Q: The target is a ribosomal L7Ae/L30e/S12e/Gadd45 family protein from Candidatus Woesearchaeota archaeon.

Target sequence: MSETTDIRKTIRDKKVYYGADITLKMIKTGSAHEVFVASNCPERIKRDLRRNCQIANTKLNELEENNEELGNICKKPFSVSVLCY

Starting antibody Fv, with heavy (H:) and light (L:) chains each numbered sequentially: VH: QVQLVQSGAEVKKPGASVKVSCKASGYNFTNSAIHWVRQAPGQGLEWIGKIALFFLSIHFNQKFEDRATLTVDRSTSTVYMELSSLRSEDTAVYYCAKARNGILDYWGQGTTVTVSS VL: DIQMTQSPSSLSASVGDRVTITCRTSGNIDGGLAWYQQKPGKAPKLLIYNDDNLADAVPSRFSGSGSGTDYTLTISSLQPEDFATYYCQHHGGASLTFGGGTKVEIK

Predicted structure:
Amino acid sequence: MSETTDIRKTIRDKKVYYGADITLKMIKTGSAHEVFVASNCPERIKRDLRRNCQIANTKLNELEENNEELGNICKKPFSVSVLCY
Amino acid sequence: QVQLVQSGAEVKKPGASVKVSCKASGYNFTNSAIHWVRQAPGQGLEWIGKIALFFLSIHFNQKFEDRATLTVDRSTSTVYMELSSLRSEDTAVYYCAKARNGILDYWGQGTTVTVSS
Amino acid sequence: DIQMTQSPSSLSASVGDRVTITCRTSGNIDGGLAWYQQKPGKAPKLLIYNDDNLADAVPSRFSGSGSGTDYTLTISSLQPEDFATYYCQHHGGASLTFGGGTKVEIK
């Protein structure tokens, strides 16, 4: 059993950070509340996210939406592979 | 135990539509995707499309974009694939498959759709 | 779109043979290749994911390897239950394509 976070609400209500590098930094500093990763994000990056989120006890959502779909959901003119808030 | 159960075989005439169901159980349905793959007699596997269930994002193989529809009933954990304007070359076994990170790790039993006059 | 070319399209082999099947991609991929086994009348079964990881309950005689545009599935010692058709698939893209398949037949 898990809770589903509506990213559309989150984008409206919170500052969202895009990109693997800033997300990993925010996980390591305890600043990331929740992380989302697109299905076609490179496996090396996904492994890093899993390891760091486990250590930091940060919720990680591994989506089946791809980076184009996630970008559209976030209403960005670019593809989004990783985001956090 | 992951299980995908599909609806039964269909016989259709050209120009009709078919709607195949895929009921999922034994895993977190919301955090997954259902893909549809078909196989014509004696042929290889052909990807039709997917529905990613976290945000209900749908993507189709370009070949099927104008004829295929995916819908979901979250209350029954069931995905439906509808293919319209059927032709004889649409005769195939239609599979649903559960994805995780794009990996089709569990497959339904298949639904035979026969399109003949 | 990434196209997948499997070779050979078919092969004949004896029990105990080492069998190698190749999947070539139309452009470099950053991994994300899967292999499936299909027997007549049955749904495909996942064998290998992320290039070289064995799926649950898959015998260790199966292995995957490759990088860039060239990927292989190897069966180190062919068993009677391994006579089937094998498909590669790239699972890291937005759209999915399968290779054309390789039928492994008894010699």

A: None of these binders has been made or assayed, so every structure and binding effect here is a prediction.

Q: What does H:N101Q do in CDR-H3?

A: It comes out ahead of the starting design in the prediction. H:N101 hydrogen-bonds to the target's K46 and E62 and, through its backbone, to E64. Glutamine keeps the K46 and E64 bonds, lies against E62 and bonds to the backbone of E62 and L63. Its extra methylene probably lets the amide reach the target's main chain. Contacts also shift elsewhere: H:F54 and H:F55 leave L63 for D6 and R8 respectively, the backbone of L:G93 gains a bond to N40, and that of H:G102 loses its bond to E64. H:Q101 is carried forward.

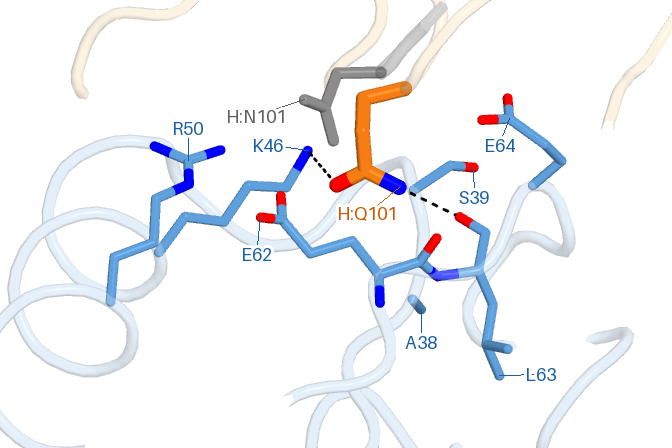
H:N101Q near target K46, E62, L63 and E64, with the old side chain gray, the new one orange and target residues blue. The close-ups each come from a single predicted structure, whose polar contacts are dashed; only those that persist from model to model count as bonds in the text.

Q: What about H:Q101Y at the same position?

A: Predicted affinity falls sharply against the best design so far. The mutant cannot be placed reliably on the target, so its contacts are unknown. A plausible reading is that a site accepting the small amides of asparagine and glutamine cannot fit a rigid ring while preserving their hydrogen bonds. Glutamine stays.

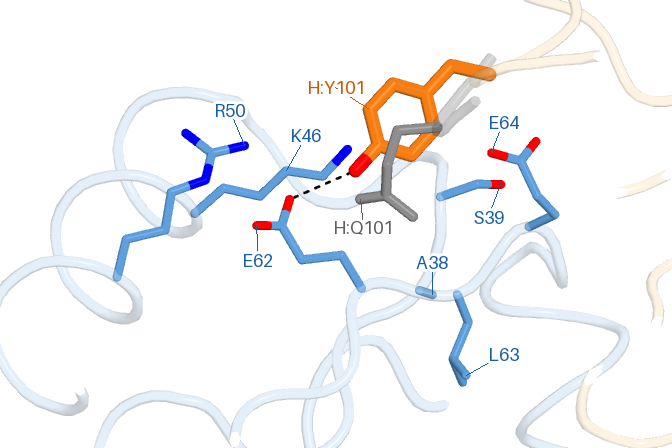
H:Q101Y with target K46, E62, L63 and E64.

Q: How do H:S57D and H:I58L fare together in CDR-H2?

A: The pair scores far below the best design so far. H:S57 hydrogen-bonds to the target's E65 and rests against E65 and E69, while H:I58 only grazes E69. No dependable complex emerges for the mutant. An aspartate beside those glutamates would be expected to repel them, but neither substitution is tested alone, so the blame cannot be assigned. Both are dropped.

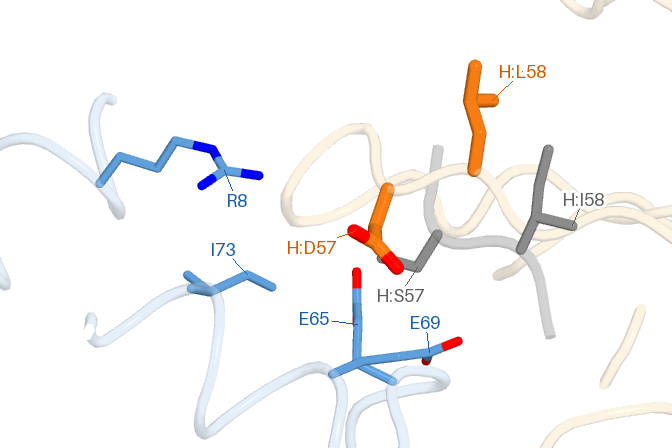
H:S57D and H:I58L near target E65 and E69.

Q: What happens when L:D30K reverses a charge in CDR-L1?

A: The mutant is predicted to bind worse. L:D30 forms a salt bridge with the target's R44, touches P42 and shares a main-chain hydrogen bond with E43. Lysine makes no lasting contact with the target, and L:N50 also loses its bond to E43. Facing an arginine with another positive charge probably loosens this part of the interface, so aspartate is retained.

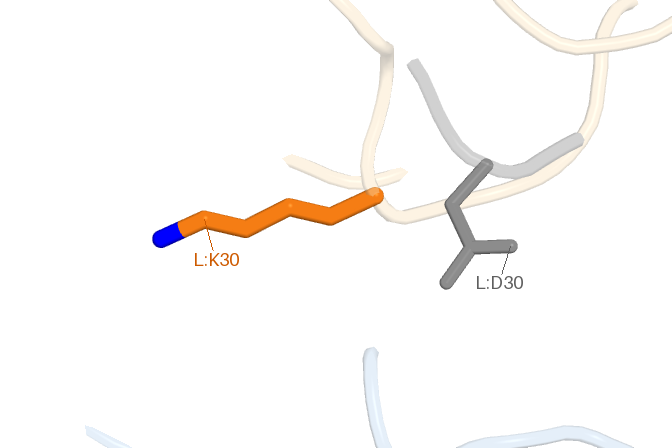
L:D30K with the earlier binder superposed on the new pose, where no target residue is near enough to be drawn.

Q: And L:D51T, in CDR-L2?

A: Its predicted effect is negative. L:D51 only brushes the target's R47, and threonine has no persistent contact. The backbone bonds from L:D30 to E43 and from L:G93 to N40 disappear too. Even a marginal aspartate may help, by attracting the arginine from a distance or by positioning the light-chain loops. The substitution is discarded.

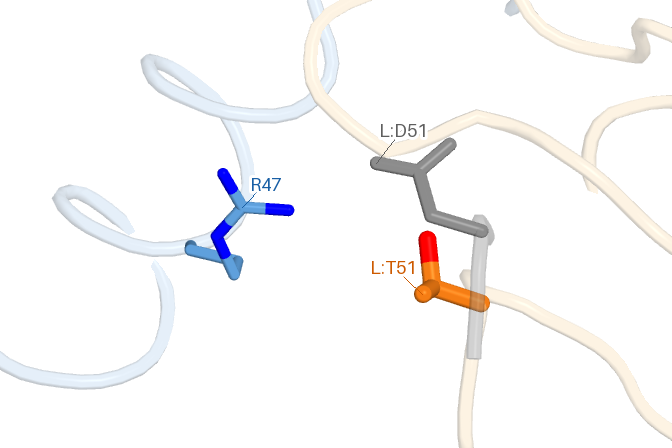
L:D51T beside target R47.

Q: What comes of adding a hydroxyl in CDR-H2 with H:F55Y?

A: Predicted affinity rises. The phenylalanine sits against the target's D6, R8, E65 and I73. Tyrosine keeps the packing with R8, E65 and I73, trades D6 for I7 and hydrogen-bonds to the I7 backbone. It seems to suit a site with a greasy surface for the ring and a main-chain partner for the hydroxyl. H:N31 also gains a bond to T4, while H:A52 loses touch with E65 and L:G93 with N40. H:Y55 joins the best design so far.

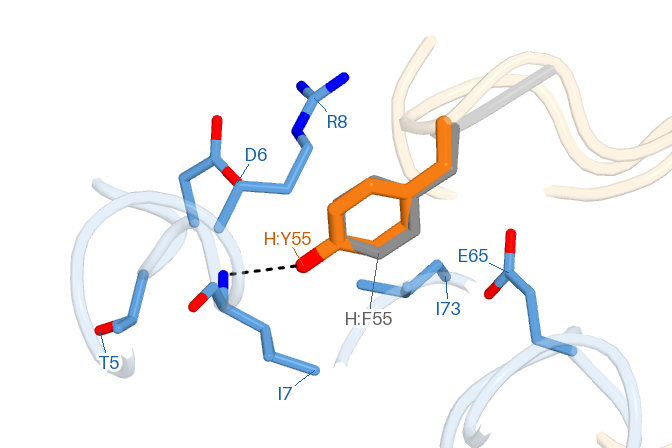
H:F55Y among target D6, I7, R8, E65 and I73.

Q: How does H:R100H in CDR-H3 compare?

A: It scores above the best design so far and is kept. Arginine makes only glancing contact with the target's E64, and histidine is similarly peripheral to E62 and E64. These contacts do not explain the gain.

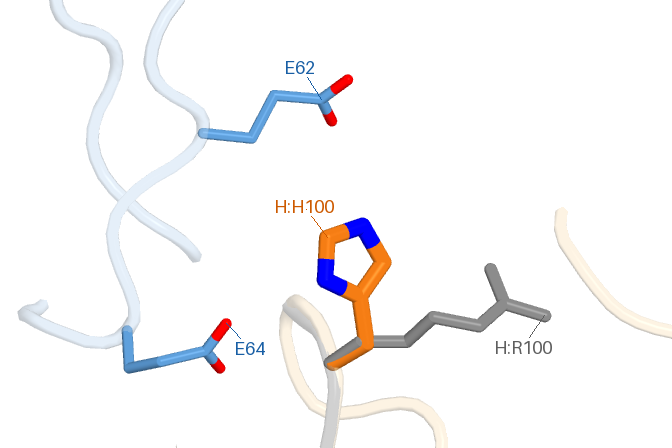
H:R100H near target E62 and E64.

Q: What about L:N50R in CDR-L2 combined with L:A94S in CDR-L3?

A: This mutant is predicted to bind better. L:N50 hydrogen-bonds to the target's E43 and, through its backbone, to R47. Arginine gives up those bonds for a salt bridge with E43, and also lies against the target's own R50 despite their like charges. Serine at L:94 keeps alanine's contact with N66 and adds a hydrogen bond to N40. Elsewhere, H:N31 settles against T4, and L:D30 loses its P42 and E43 contacts. The salt bridge, the new hydroxyl or both could account for the gain, and both substitutions are carried forward.

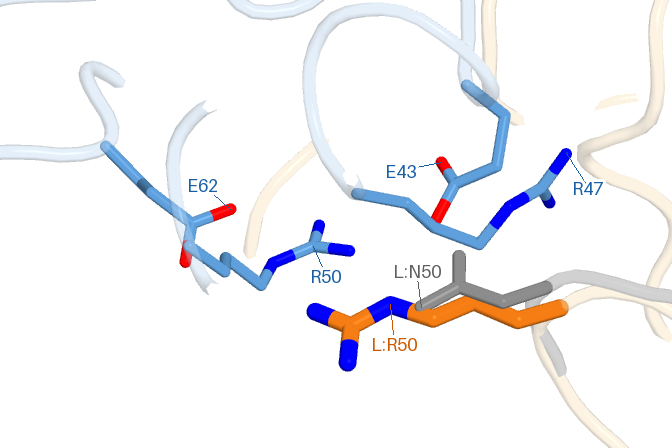
L:N50R with target E43, R47, R50 and E62.

Q: What does H:N31R change in CDR-H1?

A: Predicted affinity stays about level. Asparagine hydrogen-bonds to the target's T4 and nestles against it. Arginine keeps a bond to T4 and reaches the backbone of S2, but loses the close packing. The exchange may simply balance out, or a bond so near the target's potentially mobile N-terminus may be worth little. H:N31 remains.

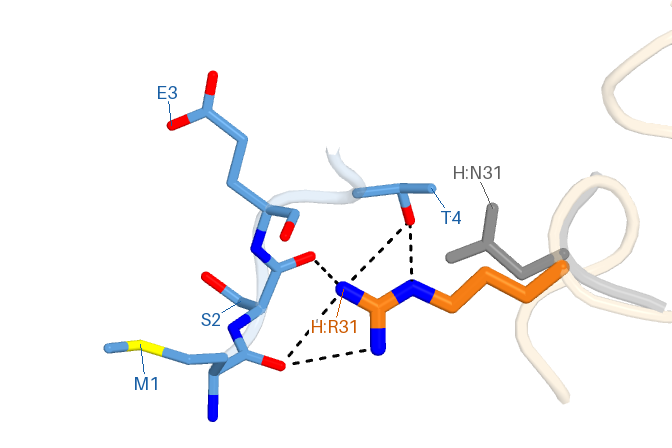
H:N31R beside target S2 and T4.

Q: What if H:Y55F takes the hydroxyl off again?

A: The mutant comes out behind in the prediction. Phenylalanine touches the same target residues, I7, R8, E65 and I73, but cannot bond to the I7 backbone, and H:N31 no longer fits snugly against T4. With the ring's partners unchanged, the comparison supports the idea that the hydroxyl itself is useful. Tyrosine is retained.

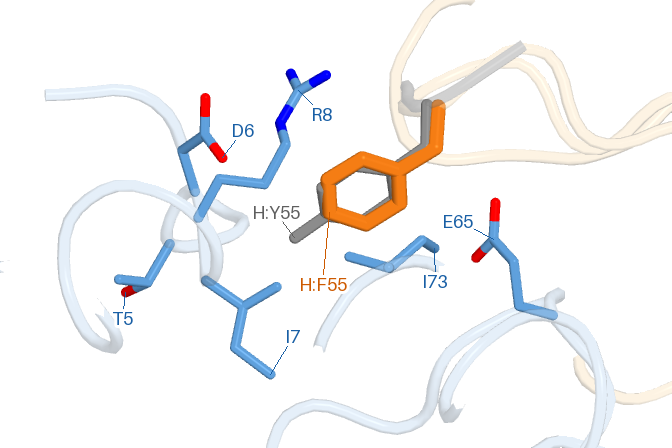
H:Y55F among target I7, R8, E65 and I73.

Q: How does H:A33G in CDR-H1 turn out?

A: The predicted effect is roughly neutral. Alanine's methyl rests on the target's E64, whereas glycine hardly reaches it, and H:A52 picks up contact with E65. The methyl apparently contributes little, or the neighboring adjustment makes up for it. Alanine stays.

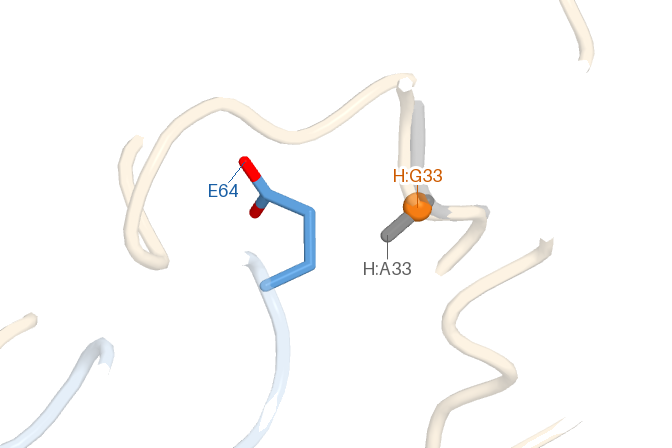
H:A33G next to target E64.

Q: And H:A52D, in CDR-H2?

A: It is predicted to bind far worse. H:A52 also lies against the target's E64, with E65 nearby. The mutant yields no trustworthy binding arrangement, so the cause has to be inferred: aspartate would push a larger, negatively charged group into a close contact with glutamates. It is not adopted.

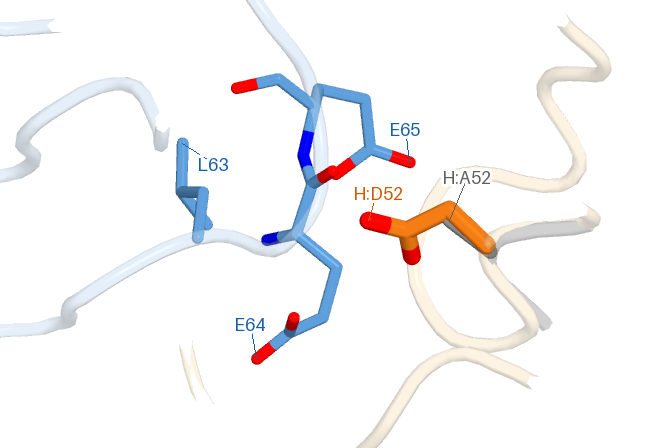
H:A52D superposed on the earlier design's pose, with target L63, E64 and E65.

Q: What does H:S57T do?

A: It scores about the same as the best design so far. Like serine, threonine hydrogen-bonds to the target's E65 and contacts both E65 and E69. The shared hydroxyl presumably does the work, while the extra methyl is tolerated without benefit. Serine is kept.

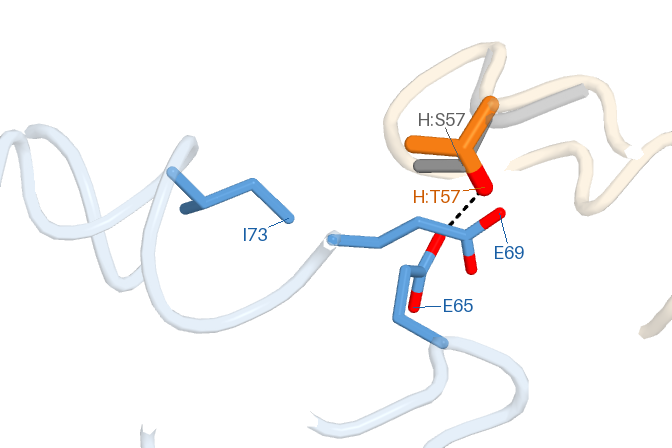
H:S57T beside target E65 and E69.

Q: What is the result of H:Y55D together with L:R50D?

A: The predicted effect is strongly negative, and the mutant has no credible docked position. H:Y55D removes the ring that lies against the target's I7, R8, E65 and I73, along with the hydroxyl that bonds to I7. L:R50D replaces the salt-bridge partner of E43 with a like charge. Either could be damaging, and their shares cannot be separated. Neither is kept.

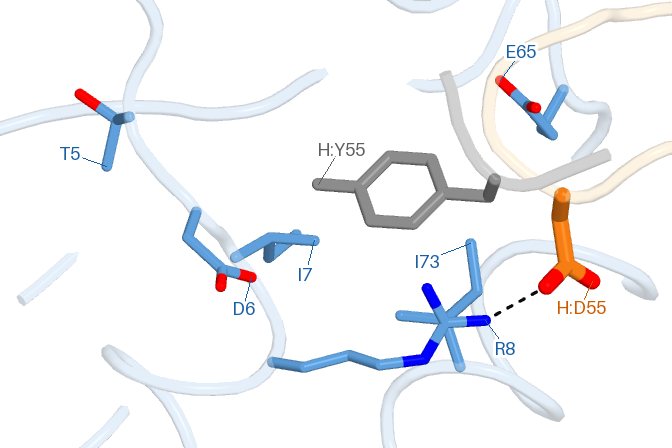
H:Y55D with target I7, R8, E65 and I73.

Q: How does a larger side chain fare with H:A33L?

A: It comes out far behind in the prediction. Leucine still touches the target's E64, but H:A52 loses that contact, H:S57 loses E69 and H:N31 loses its packing with T4. Bonds gained from H:Q101 to the E62 backbone and from L:S94 to N66 do not compensate. Since glycine and alanine score alike here, leucine's bulk probably wedges the neighboring loops away from the target. Alanine remains.

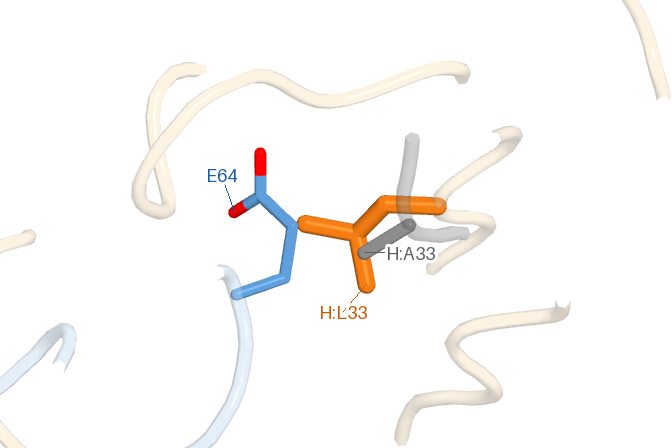
H:A33L against target E64.

Q: Which design is best overall?

A: The one carrying H:F55Y, H:R100H, H:N101Q, L:N50R and L:A94S. It is predicted to bind far better than the starting design, and its interface is modelled with confidence.

Final sequence: VH: QVQLVQSGAEVKKPGASVKVSCKASGYNFTNSAIHWVRQAPGQGLEWIGKIALFYLSIHFNQKFEDRATLTVDRSTSTVYMELSSLRSEDTAVYYCAKAHQGILDYWGQGTTVTVSS VL: DIQMTQSPSSLSASVGDRVTITCRTSGNIDGGLAWYQQKPGKAPKLLIYRDDNLADAVPSRFSGSGSGTDYTLTISSLQPEDFATYYCQHHGGSSLTFGGGTKVEIK

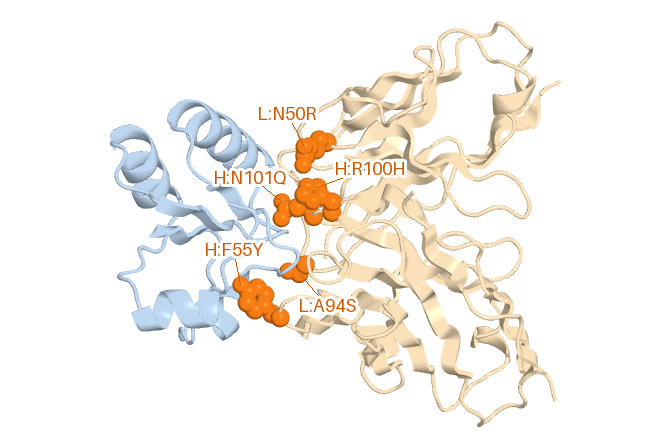
The final complex, with the target pale blue, the binder pale orange and the side chains that differ from the start as orange spheres.

Q: What does this target want from a binder?

A: The predictions favor small or neutral polar side chains along the acidic stretch from E62 to E69. Glutamine at H:101 reaches K46 and the target's backbone, serine or threonine at H:57 bonds to E65, and alanines at H:33 and H:52 fit against E64, with glycine also tolerated at H:33. The lysine at H:50, never varied, pairs with E69. At H:55 they favor tyrosine, whose ring meets I7, R8, E65 and I73 and whose hydroxyl can bond to the I7 backbone. Histidine is preferred to arginine at H:100, for unclear reasons.

On the light chain, they favor arginine at L:50 facing E43 together with serine at L:94 facing N40, a benefit seen only as a pair. They also favor keeping the aspartates at L:30 and L:51, which start out near R44 and R47.

They disfavor leucine's bulk at H:33, tyrosine at H:101, lysine at L:30 and new acidic side chains facing the target's glutamates, most clearly at H:52.